A lone histidine sat on a helix of our target, in a site it shared with hydrophobic side chains, several lysines and a glutamate. That target was the putative mRNA interferase YoeB from Bacteroidota, and the binder was a nanobody, numbered here sequentially rather than by an antibody scheme.

Here was the target: MGKYSVELVGTSKEDLQKIHKSGNKAIIKKIEALFLELSEHPQTGTGKPERLKNLPDMWSRRLDKKNRLLYTISEDLVVVYVVSLQGHYDDK

And here was the starting nanobody: QVQLQESGGGLVQPGGSLRLSCAASGTTSRLSDAGWYRQAPGKERELVASIFVLNVAFYAESVEGRFTISRDNVKNTLYLQMNSLKPEDTAMYYCRDYLSDSWGQGTQVTVSS

Computed backbone of the complex, before any changes:
């Protein structure tokens, strides 16, 4: 159980629904692992955690070559806000 | 192997409530990425609600505000609380564990007509 609550904001809920509909098990497993890491240690772990230069409170994690998870960390509220999971989720 | 057993279906009047349960068993079963689907006769099976790690939940637009998915990690059981039921909710409801790609046998929900 992690210290931080993980909450979906921005487009992230819709993005995650698209990923679920795609049935891509590899990305789904990666997201599950990343959400657990975000709840425990949001600044470290898999997917090459990086702060964005132009948005100093914004962090990214790579889901795969095409897809990234963007999030912010509130230490005051002890919450991680997942903002988007960008990418293409085709049915093909 | 993961085995899933649904229960809690039945006949209910419009506006009524039901709570579905899905008990999971097996060596790797945790229901960490799991969901409820439904299929009415002659229609495609559709996602109703899903739940991820830390109880992050998602709902189909048609059920949002009326249905609540939850999970008891101690009992290894997935729940679907269905309130304000409508005839359109009539379907066979299935539990799915995404990681094992396992499905239950289904439980029938019939909202009276």
């Amino acid at each position: 159980m992690g210290k931080y609550s993980v909450e979906l904001v921005g487009t992230s809920k819709e993005d995650l629904q698209k990923i679920h509909k795609s049935g891509n098990k590899a990305i789904i497993k990666k997201i599950e692992a990343l959400f657990l890491e975000l709840s425990e240690h949001p600044q470290t772990g898999t997917g090459k955690p990086e702060r964005l230069k132009n948005l100093p409170d914004m962090w990214s994690r790579r889901l795969d070559k095409k897809n990234r998870l963007l999030y912010t960390i509130s230490e005051d509220l002890v919450v991680v806000y997942v903002v988007s999971l960008q990418g293409h989720y085709d049915d093909k | 192997q993961v085995q899933l057993q649904e229960s809690g279906g039945g006949l209910v009047q419009p506006g009524g409530s039901l709570r579905l349960s899905c008990a999971a068993s097996g060596t790797t079963s945790r229901l960490s990425d799991a969901g409820w689907y439904r299929q009415a006769p002659g229609k495609e099976r559709e996602l109703v609600a899903s739940i991820f790690v830390l109880n992050v939940a998602f709902y189909a637009e048609s059920v949002e505000g009326r249905f609540t998915i939850s999970r008891d990690n101690v009992k290894n059981t997935l729940y679907l609380q269905m309130n304000s039921l409508k005839p359109e909710d009539t379907a066979m409801y299935y539990c799915r564990d995404y990681l094992s790609d396992s499905w239950g046998q289904g439980t029938q929900v019939t909202v009276s007509s």

Every structure and binding verdict you'll meet came from computation, with no experimental measurement behind it. At the outset, the nanobody could not be placed on the target with any confidence.

## Variant 1: Asp33→Tyr

Incorporating Asp33→Tyr, in CDR1, was predicted to reduce affinity. A small acid became a large aromatic, but neither version had a reliable pose, so contacts couldn't tell us why. The starting design stayed.

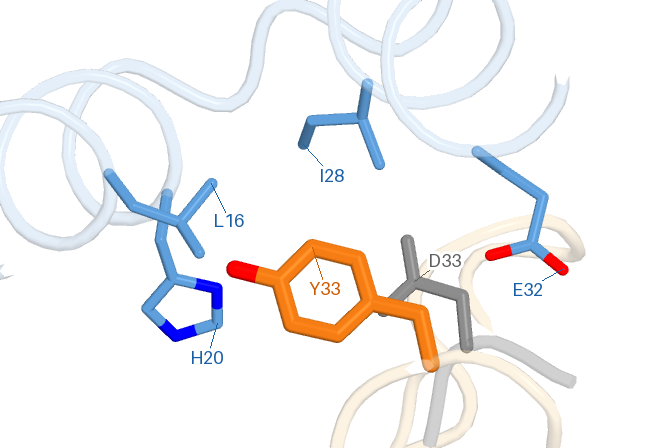
Asp33→Tyr is shown with the old side chain gray, the new one orange, and target residues Leu16, His20, Ile28 and Glu32 blue. Throughout, dashed lines are the polar contacts of just the one model drawn; some don't hold up in repeat predictions, and the text doesn't count them.

## Variant 2: Val56→Ile

For Val56→Ile, in CDR2, the direction of predicted binding was upward. A credible pose emerged, with Ile56 resting against the target's Leu8 and Phe35. Isoleucine is one carbon larger than valine, and that extra reach probably suited this hydrophobic patch. The mutation was carried forward.

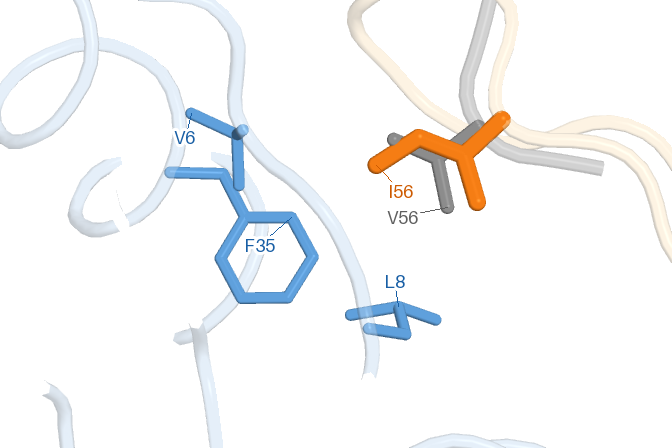
Val56→Ile appears with the target's Val6, Leu8 and Phe35.

## Variant 3: Ile56→Thr

Carrying Ile56→Thr, the binder was severely impaired in modelled binding relative to the best design so far. The pose became uncertain again. Threonine is shorter and bears a hydroxyl, presumably a poor match for the target's Leu8 and Phe35. Isoleucine stayed.

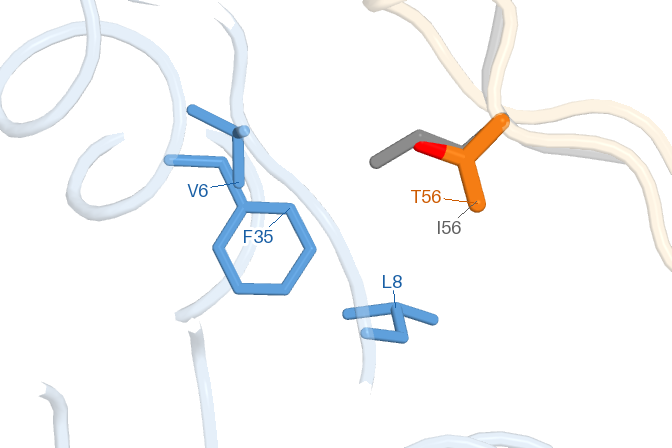
Ile56→Thr is laid onto the earlier pose, beside the target's Val6, Leu8 and Phe35.

## Variant 4: Ser32→Arg

The Ser32→Arg complex was predicted to hold together less tightly than the best design so far. In CDR1, Ser32 had hydrogen-bonded to the target's Glu32. You might expect a salt bridge from arginine, but it only grazed that glutamate. The binder's Asp33 also lost its hydrogen bond to target His20 and settled against target Glu32, acid beside acid. Serine was retained.

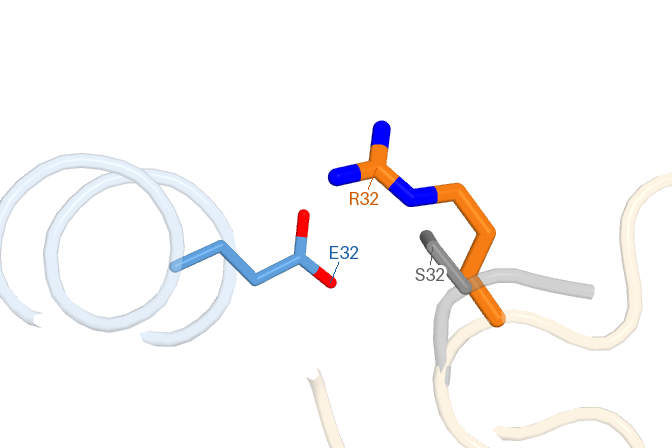
Ser32→Arg is shown with the target's Glu32.

## Variant 5: Phe58→Trp

For Phe58→Trp, in CDR2, expected binding was about on par with the best design so far. The bigger ring kept the target's Lys13 and Gln17 but let go of Leu16. Elsewhere, binder Leu47 reached target Gln17 and binder Asp33 met target Glu32, while binder Phe52 lost the target's Ile31, Glu32 and Phe35. Bulk seemed merely to reshuffle contacts, and tryptophan wasn't adopted.

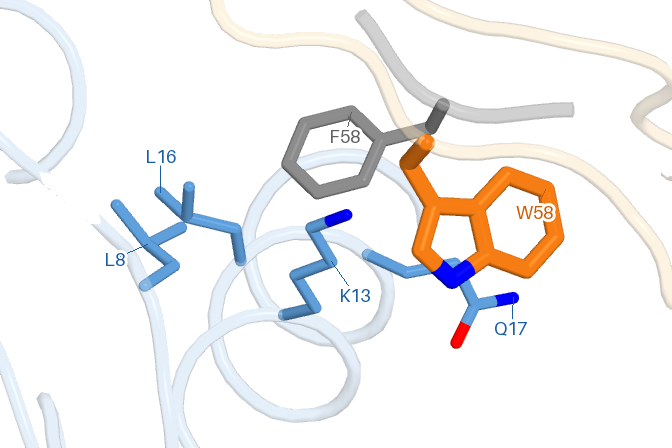
Phe58→Trp appears with the target's Leu8, Lys13, Leu16 and Gln17.

## Variant 6: Phe52→Ile and Tyr98→Phe

With Phe52→Ile and Tyr98→Phe in place, computed binding fell. Phe52, in CDR2, had spanned the target's Leu16, Ile28, Ile31, Glu32 and Phe35, while Tyr98, in CDR3, had leaned on its His20. No dependable pose remained. Losing the broad ring at 52 was a plausible cause, but the mutations came together, and both were dropped.

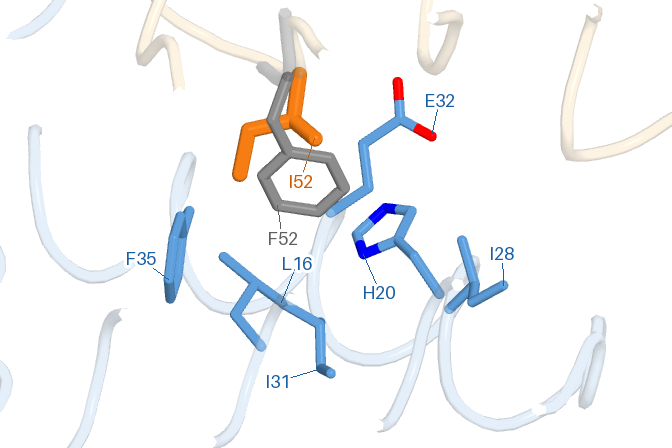
Phe52→Ile is shown among the target's Leu16, His20, Ile28, Ile31, Glu32 and Phe35.

## Variant 7: Asp33→Arg

Incorporating Asp33→Arg was predicted to cut affinity sharply. The aspartate had both touched and hydrogen-bonded to the target's His20, and with arginine the binder couldn't be placed reliably. A long cation probably couldn't stand in for that short hydrogen-bond acceptor, and it was discarded.

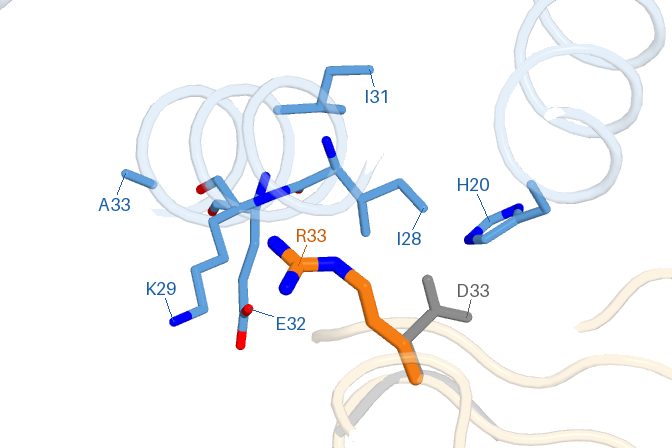
Asp33→Arg is overlaid on the earlier pose, near the target's His20, Ile28, Lys29 and Glu32.

## Variant 8: Ser32→His and Asp101→Trp

For Ser32→His with Asp101→Trp, modelled binding pointed steeply downward. Ser32 had offered its hydrogen bond to target Glu32, and Asp101, in CDR3, had just brushed target Lys25. With two small polar groups replaced by rings, no trustworthy pose survived. We couldn't apportion the blame, and neither mutation was kept.

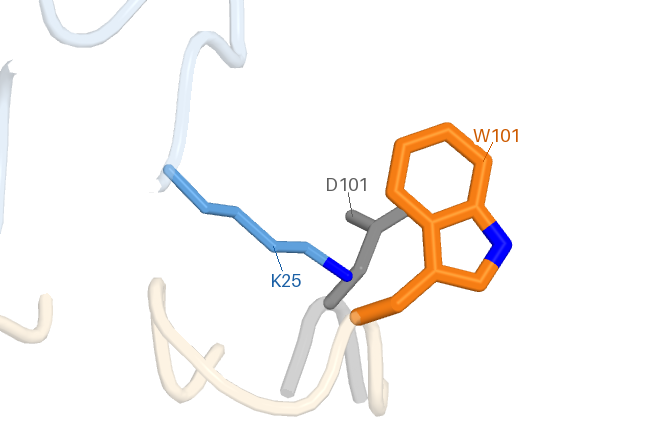
Asp101→Trp is laid onto the earlier pose, beside the target's Lys25.

## Variant 9: Asp33→Lys and Phe58→Leu

Carrying Asp33→Lys and Phe58→Leu, the binder was greatly impaired in predicted binding. Previously, Asp33 had engaged target His20, and Phe58 had covered target Lys13, Leu16 and Gln17. Now the pose was unresolved. The earlier arginine result made a positive charge at 33 the natural suspect, though this pair couldn't prove it. Both were set aside.

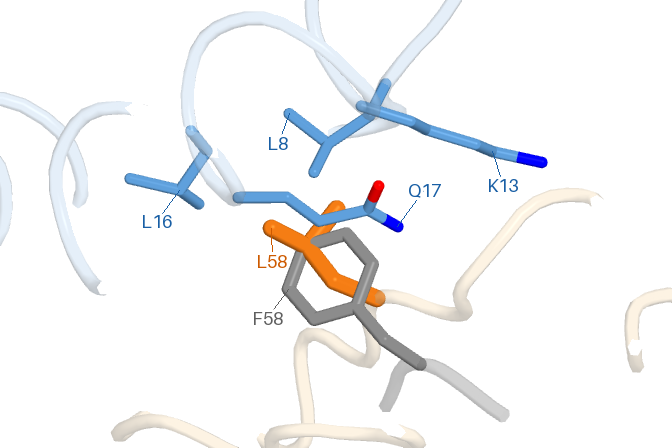
Phe58→Leu appears with the target's Leu8, Lys13, Leu16 and Gln17.

## Variant 10: Tyr98→Glu

The Tyr98→Glu complex was computed to be tighter than the best design so far. The ring's contact with target His20 gave way to a backbone hydrogen bond with target Lys25. An acid may also have suited this lysine-bearing part of the site, although no salt bridge appeared. Glu98 was carried forward alongside Ile56.

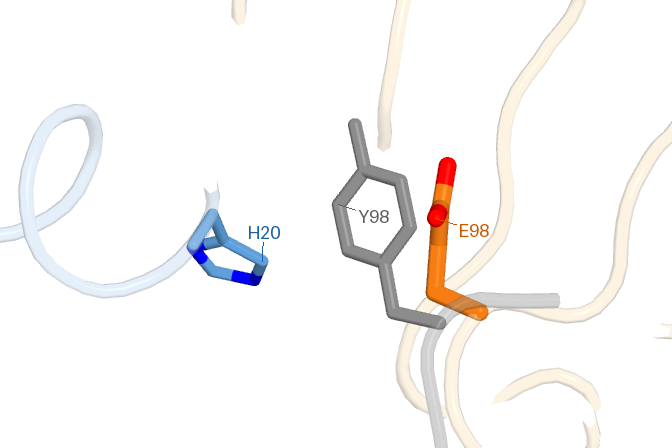
Tyr98→Glu is shown with the target's His20.

## Variant 11: Leu54→Phe

For Leu54→Phe, in CDR2, expected binding was weaker than that of the best design so far. Leucine had nestled against the target's Val6, Phe35 and Ser39. Phenylalanine kept the first two and exchanged Ser39 for Leu8 and Leu16. That sounded like good hydrophobic packing, so the contacts didn't explain the loss. Leucine stayed.

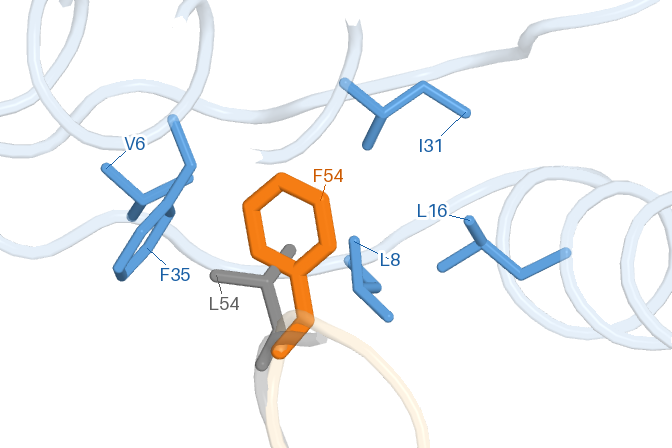
Leu54→Phe is shown with the old binder laid onto the new pose, near the target's Val6, Leu8, Leu16 and Phe35.

## Variant 12: Ser50→Asn and Phe58→Leu

With Ser50→Asn and Phe58→Leu in place, both in CDR2, predicted binding rose substantially. Ser50 had lacked a consistent partner, whereas the longer asparagine reached target His20. Leu58 held the target's Lys13, Leu16 and Gln17, giving up the ring's contact with its Leu8.

The effects spread. Binder Val53 and Tyr59 gained backbone hydrogen bonds to target Glu32 and Gln17, respectively, and binder Leu47 met target His20. Meanwhile, the binder's Ser32 and Asp33 lost their hydrogen bonds, and its Phe52 left target Ile31. Apparently the grip shifted from CDR1 toward CDR2. Neither mutation could claim sole credit, and both went forward.

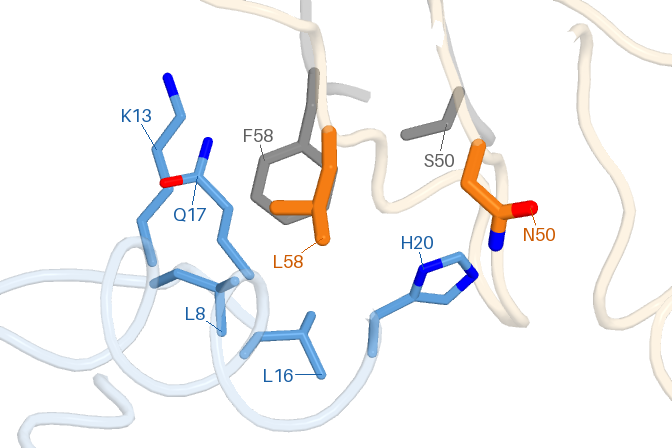
Ser50→Asn and Phe58→Leu appear with the target's Leu8, Lys13, Leu16, Gln17 and His20.

## Variant 13: Asp101→Glu

Incorporating Asp101→Glu left predicted affinity about the same. Where aspartate had only skimmed target Lys25, the longer glutamate lay against it and formed a salt bridge. But binder Glu98 lost its backbone hydrogen bond to that same lysine, so gain and loss may have cancelled. Aspartate stayed.

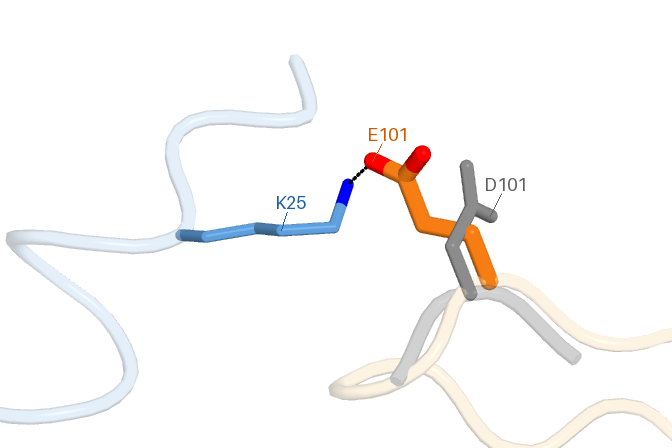
Asp101→Glu is shown with the target's Lys25.

## Variant 14: Tyr59→Trp and Arg96→His

For Tyr59→Trp with Arg96→His, the direction of computed binding was sharply downward. In CDR3, histidine removed a positive charge from beside target Lys25, seemingly a relief, but found no lasting contact. In CDR2, tryptophan lost the backbone hydrogen bond to target Gln17, only glancing off that residue and target Lys13. Perhaps that outweighed any relief, though neither mutation was tested alone. Both were dropped.

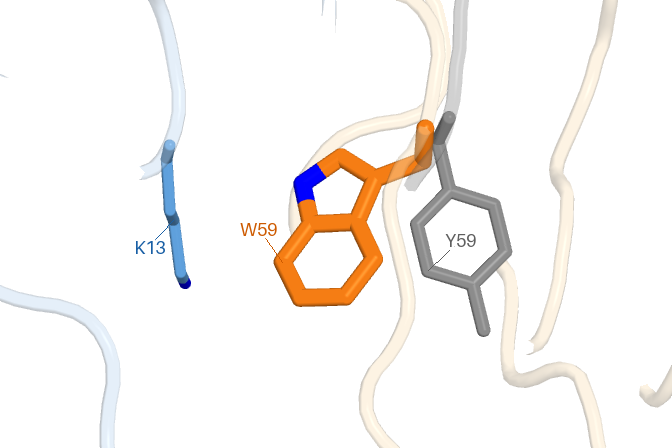
Tyr59→Trp appears with the target's Lys13.

## Variant 15: Asp101→Pro

Carrying Asp101→Pro, the binder was heavily impaired in modelled binding. Locally, only a faint contact with target Lys25 vanished. Farther off, binder Val53 lost its backbone hydrogen bond to target Glu32 and binder Leu47 left target His20, while the binder's Asp33 and Phe52 regained target His20 and Ile31, respectively. Proline removes the charge and constrains the backbone, which may have unsettled the whole pose. It wasn't kept.

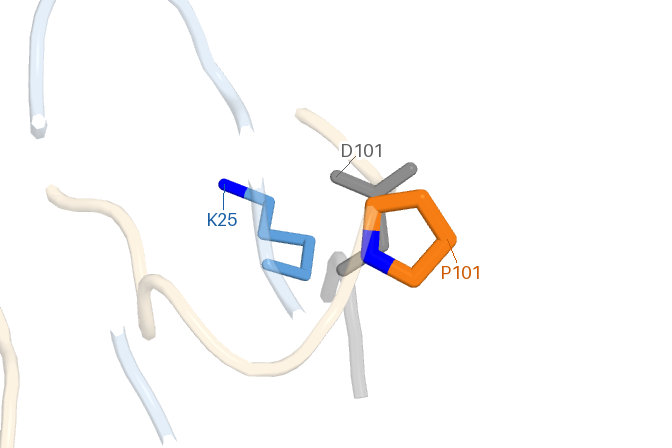
Asp101→Pro is shown beside the target's Lys25.

## Variant 16: Asp33→Tyr and Phe52→Tyr

The complex with Asp33→Tyr and Phe52→Tyr was predicted to be tighter than the best design so far. By now Asp33 sat near the like charge of target Glu32. Tyrosine removed that pairing, hydrogen-bonded to target His20, and lay against both it and target Ile28. Tyr52 retained the target's Leu16, Ile28 and Glu32 but, like binder Leu47 and Asn50, stopped packing against His20. Binder Arg96 also no longer sat close to target Lys25.

Both mutations were kept. Remember that Asp33→Tyr alone had lowered predicted binding at the start. The difference could have come from the intervening mutations or from Tyr52.

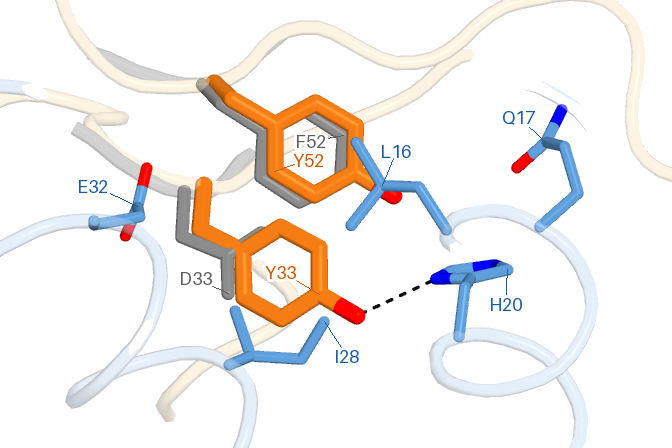
Asp33→Tyr and Phe52→Tyr appear with the target's Leu16, Gln17, His20, Ile28 and Glu32.

## What the predictions favored

That variant was the best overall, with a confidently modelled interface and far stronger predicted binding than the start. It carried Asp33→Tyr, Ser50→Asn, Phe52→Tyr, Val56→Ile, Phe58→Leu and Tyr98→Glu.

Here was its sequence: QVQLQESGGGLVQPGGSLRLSCAASGTTSRLSYAGWYRQAPGKERELVANIYVLNIALYAESVEGRFTISRDNVKNTLYLQMNSLKPEDTAMYYCRDELSDSWGQGTQVTVSS

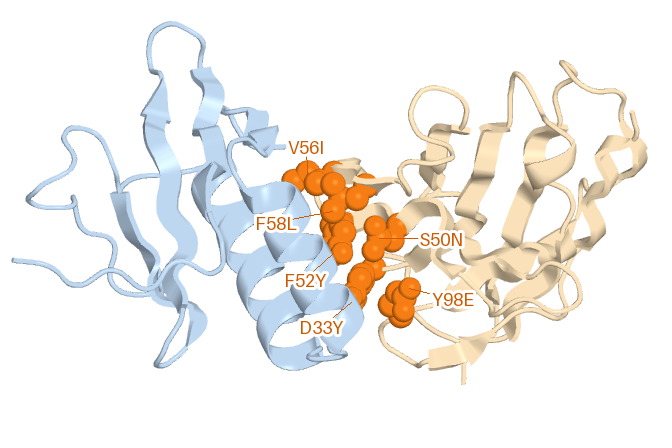
The whole final complex is shown with the target pale blue, the binder pale orange, and side chains that differ from the start as orange spheres.

So what did this target want? First, the predictions favored aliphatic side chains in CDR2. The binder's Val53, Leu54 and Ile56 covered the patch formed by target Val6, Leu8, Phe35 and Leu36, and its Leu58 lay along target Lys13, Leu16 and Gln17. Beside them, an aromatic at 52 bridged target Leu16, Ile28 and Glu32.

Second, they favored neutral hydrogen-bonding partners around the target's His20: binder Tyr33, framework Tyr37, and Asn50, which also bonded to target Gln17. Third, they favored an acidic CDR3, where Asp101 ended up salt-bridged to target Lys25, Glu98 rested on target His20, and the neighbouring Leu99 met target Lys29.

They disfavored positive charge at binder positions 32 and 33, threonine at 56, phenylalanine at 54 and proline at 101. And they favored judging the interface as a whole, since even a new salt bridge brought no predicted gain when a hydrogen bond disappeared with it.